Biochemist: The target is an Lrp/AsnC family transcription regulator / TrkA domain protein from Halobacteria: MTYRPDEIDRRILYYLGANARDTSAPMIAEEVDVTPATVRNRINQLEESGIIRGYHTDINYEQSNGKVTTQFTCTAPVGKRSTFADKAAATPGIIHVRELLAGQDNLVITAVGEDTNDINRIAHQLSAAGLSIQREDIVIDERFQPYHRFAPEEDRAPSAVTDFQAVAGGGELVEFTVSETAGIAGMTLADAHREGLLPEKVLVVGIERDGSHITPNSDAEIEPGDLVSVFSPEALPEQLVTAFDSDTRSASEQA

The starting binder is: QSSFLDFQLNKLSAEELFEIMLSLFQFLSKYSGGPSLVDPTIERKVQKLEERFEDGDDDPDFKEELIDFIEELLEKLQEYLLERRRR

Predicted structure:
Amino acid sequence: MTYRPDEIDRRILYYLGANARDTSAPMIAEEVDVTPATVRNRINQLEESGIIRGYHTDINYEQSNGKVTTQFTCTAPVGKRSTFADKAAATPGIIHVRELLAGQDNLVITAVGEDTNDINRIAHQLSAAGLSIQREDIVIDERFQPYHRFAPEEDRAPSAVTDFQAVAGGGELVEFTVSETAGIAGMTLADAHREGLLPEKVLVVGIERDGSHITPNSDAEIEPGDLVSVFSPEALPEQLVTAFDSDTRSASEQA
Amino acid sequence: QSSFLDFQLNKLSAEELFEIMLSLFQFLSKYSGGPSLVDPTIERKVQKLEERFEDGDDDPDFKEELIDFIEELLEKLQEYLLERRRR
């Protein structure tokens, strides 16, 4: 337990966590300004330390032949949670076991079965092993994302926010990029205040368009692609970020 | 003076304006990563406006002084942004 990940290690975890199959040591090395050999050595160290426990393929079992995925929420006997996690993981059909630090509902088990009858047989096997099944839920979908704090610093801010500066006990200076479909796009500053998109205490400090400064007067029109700098005397309102981001984000198909 | 901000700021109470003024001053004076954007003239004016606020000053020009000073502080912040160009 003496290995301490640094910024390079965290960036490696971020890229591998996003898609390990689509990520190579040369690609990571370019992003973090080191050699590919350094990246490969760091990956080996992360694996040897147990920080990287392994790699798994994200499989849509329903698409693979109409299989059913079910989540069992279970309670293991007092003091035996880990033992029962191992028993569950050894049961055919189980693909994931999660141990929770709790007195009840402390094992969450995911199973894949051919049909509901097969799921019932798996449930009987878990009960026979001594697990108390509290709930069964059919899994419709799941999503995976890498941990945001391992991203490059500039990518940790969501969406429209491109810069953020705060002073202890004071206000915040925030920079937004205006999305093409943002609610504030095409409005004047006066209209944005009237509609409540810009709270009354939030001050627009500057607008930059194509590298040129636009004077932020009441008649200034906000356009997609603008960089808008605002000063907020209080913590940044969530509604303000929404005004600059798109109203809807379509899930992109992978490809 | 008369600026695009006059419309917005005139809708606010003296208490709200004072709050904004203090927040701007604290941001300009405490920002790390460069020379202070606050000079002794600005510090003195903040102290004077603080005294007037604490004394419950009812003078009609107090709100106008707050607005004018907020605009002055915003000009300094705008100059800072232009100099600090994001890269």

How does it sit?

Structural biologist: Every structure here is computed, and the effect of each substitution is inferred from a predicted interface, not measured. The binder has 87 residues, so higher numbers always belong to the target. Helices 2 and 4 cover a nonpolar strand surface formed by target L173, L203, V205 and F231. Helix 1 lies near target H193 and P216, while binder E19 forms a salt bridge with K201. This is our template, and each design builds on the best so far.

Biochemist: What does L12N/K30W do? Loop residue L12 rests on target E200, and K30, in helix 2, on V167.

Structural biologist: It is predicted to destabilize the complex. N12 adds a hydrogen bond to the E200 backbone and W30 still meets V167, but binder Q8 loses its own bond to that backbone. The trade may be unfavorable.

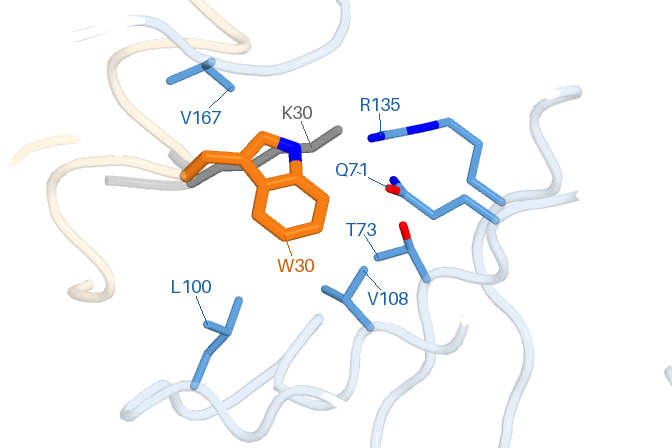
K30W near target V167, L100 and R135, with the old side chain gray, the new one orange and target residues blue. These views use one predicted model apiece and draw its polar contacts as dashes; only those that persist from model to model count as bonds in the text.

Biochemist: And E16A/S23P, in helix 2? E16 touches target K201, and S23 touches F231 and P233.

Structural biologist: Computed binding hardly moves. A16 only grazes K201, while P23 sits against G170 and P233. Proline usually strains a helix, but its compactness may suit this spot.

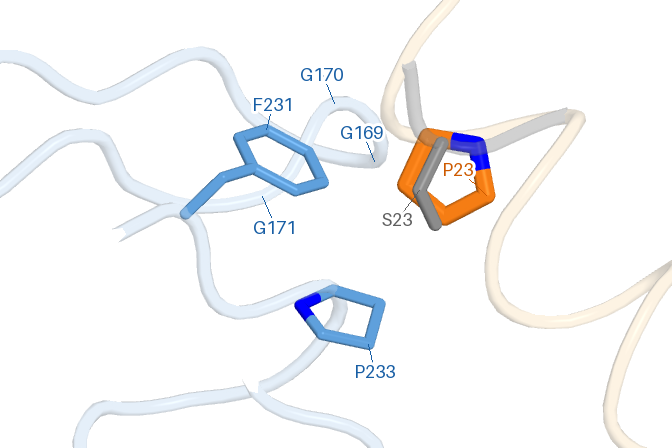
S23P beside target G170, F231 and P233.

Biochemist: What about S23M/L24Y? L24 neighbors S23 and also lies on target F231.

Structural biologist: Computed binding falls sharply, and no reliable placement of the binder emerges. With no contacts to inspect, I can only suspect that the larger side chains crowd F231.

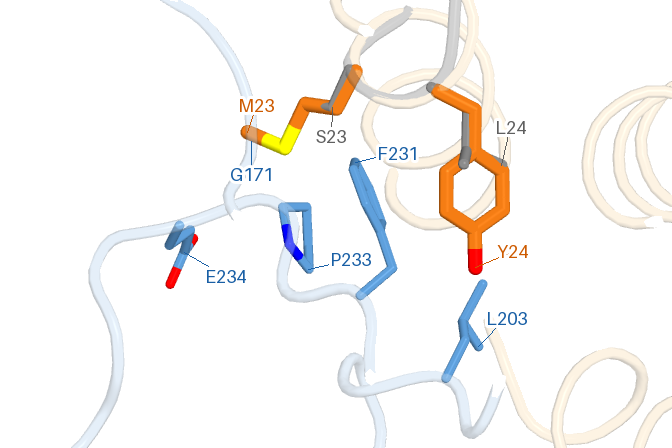
S23M/L24Y overlaid on the template's pose, near target F231 and P233.

Biochemist: Take L9R/L77Q. L9, in helix 1, brushes target L203, and L77, in helix 4, covers L173, V205 and F231.

Structural biologist: The pair is predicted to destabilize the complex. The binder shifts, R9 finds no steady partner, and Q77 loses L173. A polar amide is probably a poor match for that nonpolar patch, though R9 may contribute.

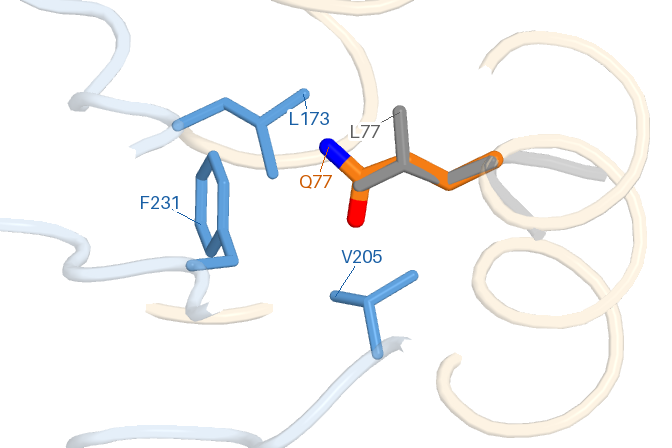
L77Q with target L173, V205 and F231.

Biochemist: How does S23F/L81F fare? S23 faces target F231 and P233, and L81, in helix 4, lies on L173 and V205.

Structural biologist: Computed binding drops a long way. F23 trades P233 for V167, F81 loses V205, and the binder moves, breaking the E19 salt bridge. One or both rings may be too bulky.

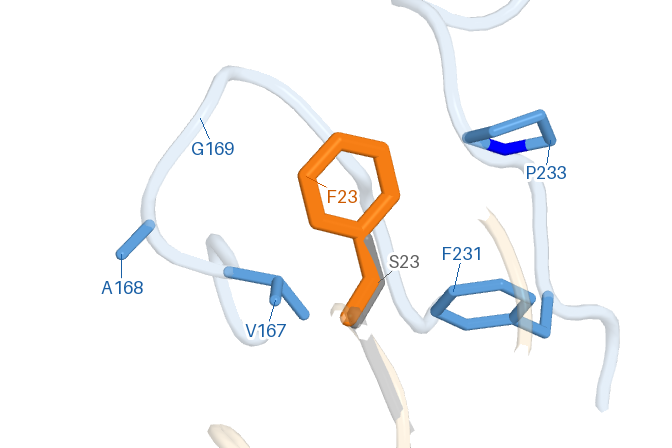
S23F among target V167, F231 and P233.

Biochemist: And Y31K/L81I? Y31, in helix 2, hydrogen-bonds to target Q165, and L81 covers L173 and V205.

Structural biologist: These are predicted to stabilize the complex, so this design becomes the template. K31 leans on V167, I81 keeps both leucine contacts, and binder Y80 now packs against Q165 and L173. Removing the tyrosine may let Y80 settle, but neither substitution can be credited alone.

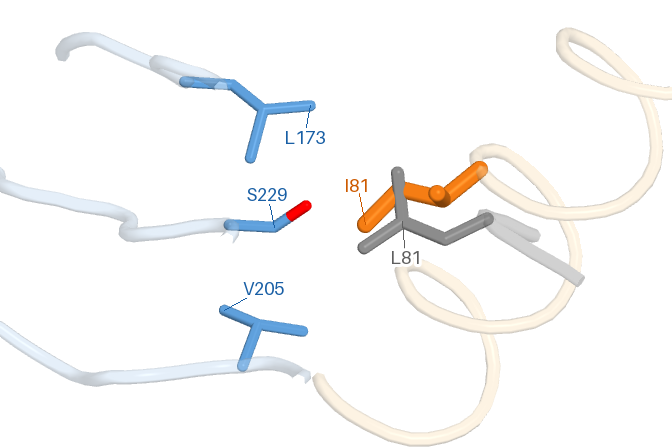
L81I against target L173, V205 and S229.

Biochemist: What happens with L5A/R85F? L5, in helix 1, skims target L203. In this template, helix 4's R85 forms salt bridges with E175 and E208 and a hydrogen bond with S229.

Structural biologist: Computed binding goes down. A5 has no lasting contact, F85 merely rests on E208, and binder R84 lets go of Q165. Losing a positive charge beside those glutamates is the likeliest cost.

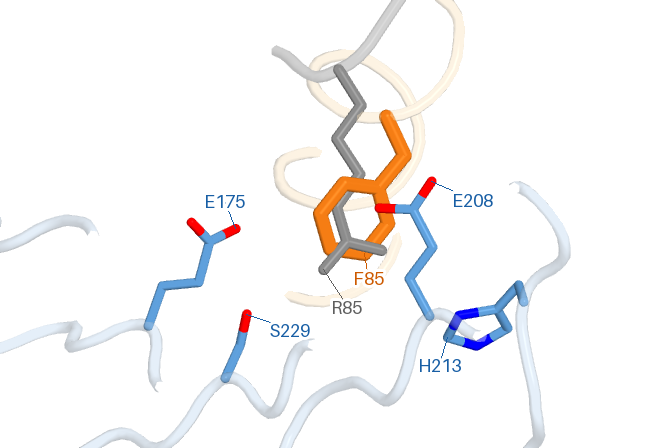
R85F near target E175, E208 and S229.

Biochemist: Consider Q26F/F27Y, in helix 2. Q26 touches target G169, and F27 spans Q165, V167, L173 and F231.

Structural biologist: The prediction is a less stable complex. F26 stays on G169, Y27 loses Q165, and binder K30 gives up a hydrogen bond to the A168 backbone. Either the added ring or the hydroxyl could be disturbing the fit along this loop.

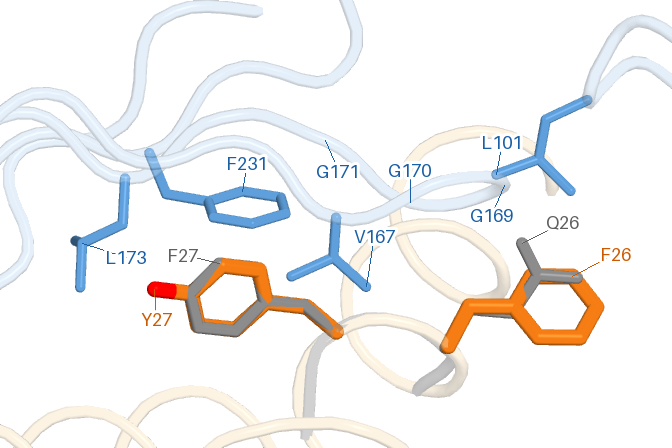
Q26F/F27Y with target V167, G169, L173 and F231.

Biochemist: What of F4Y/L24K? F4, in helix 1, now meets target L189, H193, N217 and S218, and L24 sits on F231.

Structural biologist: It is predicted to destabilize the complex severely. Y4 gains hydrogen bonds to H193 and the V204 backbone, but binder Q8 loses its bonds to the E200 and V202 backbones. K24 still touches F231, and a charge on that nonpolar surface plausibly outweighs any gain.

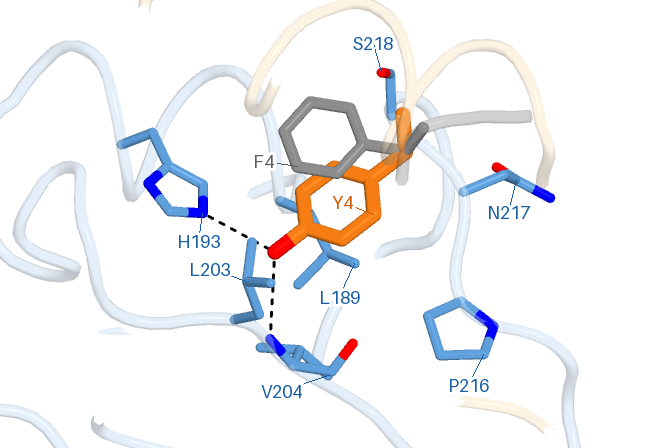
F4Y beside target L189, H193 and V204.

Biochemist: And S23A/L74V? S23 now contacts target G170, F231 and P233, while L74, in helix 4, contacts L203.

Structural biologist: Computed binding goes up, and both substitutions join the template. A23 keeps the serine's neighbors, V74 switches to V205, and binder F4 gains a backbone hydrogen bond with P216. Alanine is small, nonpolar and helix-friendly, which may suit the site, though V74 could matter as much.

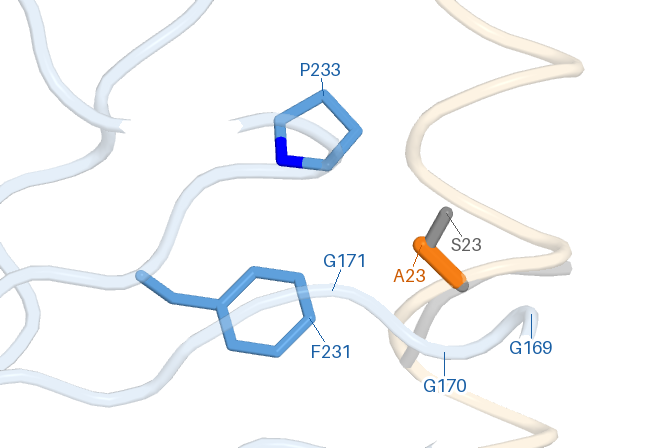
S23A next to target G170, F231 and P233.

Biochemist: How about L24W/R85F? L24 lies on target F231, and R85 bonds with E175, E208 and S229.

Structural biologist: A steep fall in computed binding follows. W24 reaches V205 as well as F231, but binder L77 loses F231, as though crowded out. F85 touches E208 and L227 without replacing the arginine's bonds. Both substitutions may hurt.

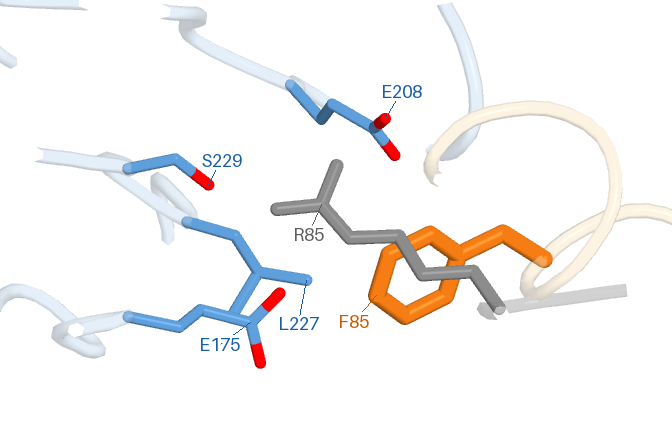
R85F with target E175, E208, L227 and S229.

Biochemist: What does Q1S/E16D give? Q1, at the binder's tip, has no regular partner, and E16 touches target K201.

Structural biologist: Predicted stability is about the same. S1 brushes N217, and D16 forms a salt bridge with K201. That may add little because binder E19 already pairs with this lysine.

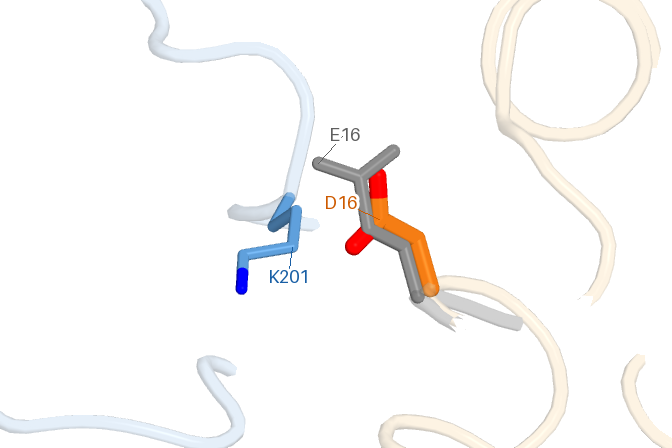
E16D beside target K201.

Biochemist: And F4A/Q26T? F4 is now surrounded by target L189, H193, L198, V204 and S218, while Q26 grazes V167, G169 and G170.

Structural biologist: Computed binding is essentially unchanged. T26 rests on the glycines, and A4 touches only N217. Binder F7 picks up L189, N217 and S218, perhaps standing in for the missing ring.

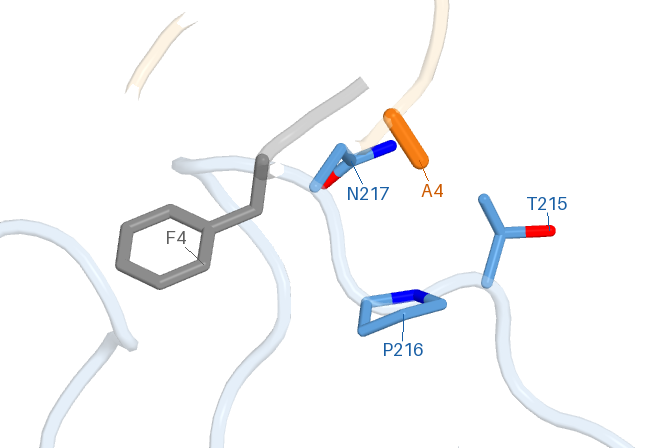
F4A near target T215, P216 and N217.

Biochemist: What about F4A/D58G? That removes the same ring, along with a loop aspartate that has no steady target contact.

Structural biologist: The complex is predicted to be about as stable as the template. G58 stays out of the interface, and F7 makes the same new contacts, which supports the idea of compensation.

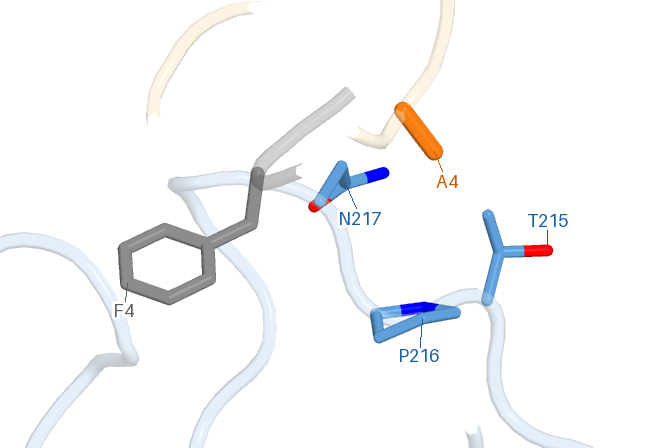
F4A with target P216 and N217.

Biochemist: Take S2K/E16D. S2, just before helix 1, skims target N217 and S218, and E16 meets K201.

Structural biologist: Computed binding holds steady. K2 scarcely reaches N217, and the D16 salt bridge with K201 returns, again without evident benefit.

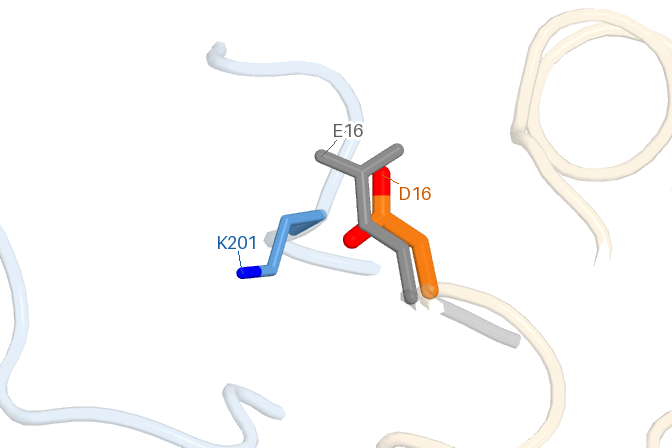
E16D facing target K201.

Biochemist: And L5V/Q26T? L5 now packs against target L203, and Q26 lightly touches the loop around G169.

Structural biologist: There is no clear change in predicted stability. V5 only brushes L203 and V204, and T26 lies on G169 and G170. Binder L9 and I20 also lose L203, and the contacts don't explain why that costs so little.

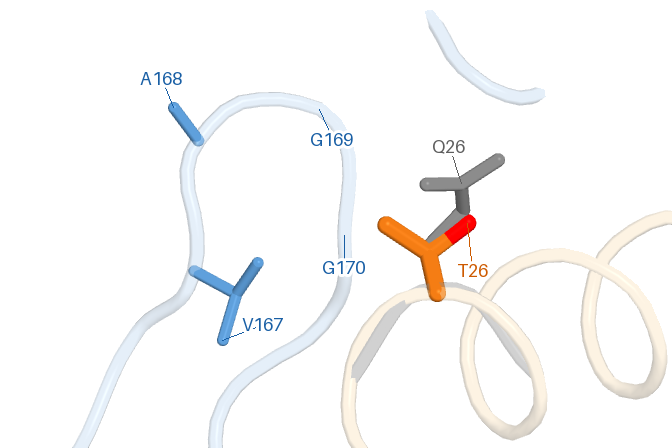
Q26T along target V167, G169 and G170.

Biochemist: Which design is best overall?

Structural biologist: The one carrying S23A/Y31K/L74V/L81I. Its interface is confidently modelled, and it is predicted to bind better than the start: QSSFLDFQLNKLSAEELFEIMLALFQFLSKKSGGPSLVDPTIERKVQKLEERFEDGDDDPDFKEELIDFIEELVEKLQEYILERRRR

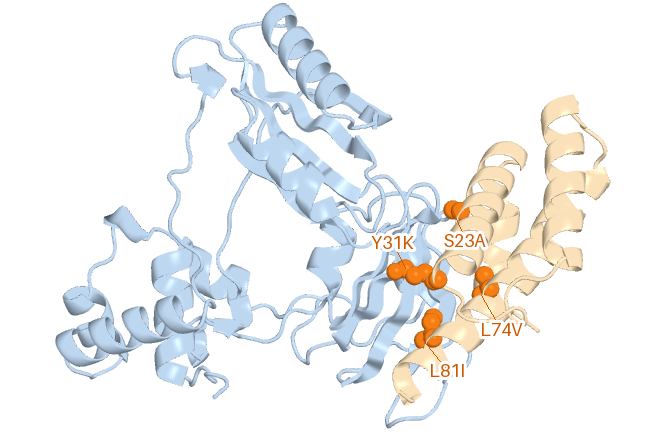
The final complex, with the target pale blue, the binder pale orange and side chains that differ from the start as orange spheres.

Biochemist: So what does this target want from a binder?

Structural biologist: The predictions favor nonpolar side chains of the right size over target L173, V205 and F231, supplied by binder L24, F27, V74, L77 and I81. Position 23, beside G170 and P233, seems best kept small. Around that core they favor R85 against E175 and E208, and the best design also pairs R84 with D163, Y80 with Q165, E19 with K201, and Q8 with the V202 backbone. Positions 1, 2 and 16 appear tolerant, and F4 seems dispensable with F7 nearby.

The predictions argue against bulk at 23, large rings or charge at 24, a polar residue at 77, and losing the arginine at 85. Since substitutions came in pairs, each of these preferences remains an inference.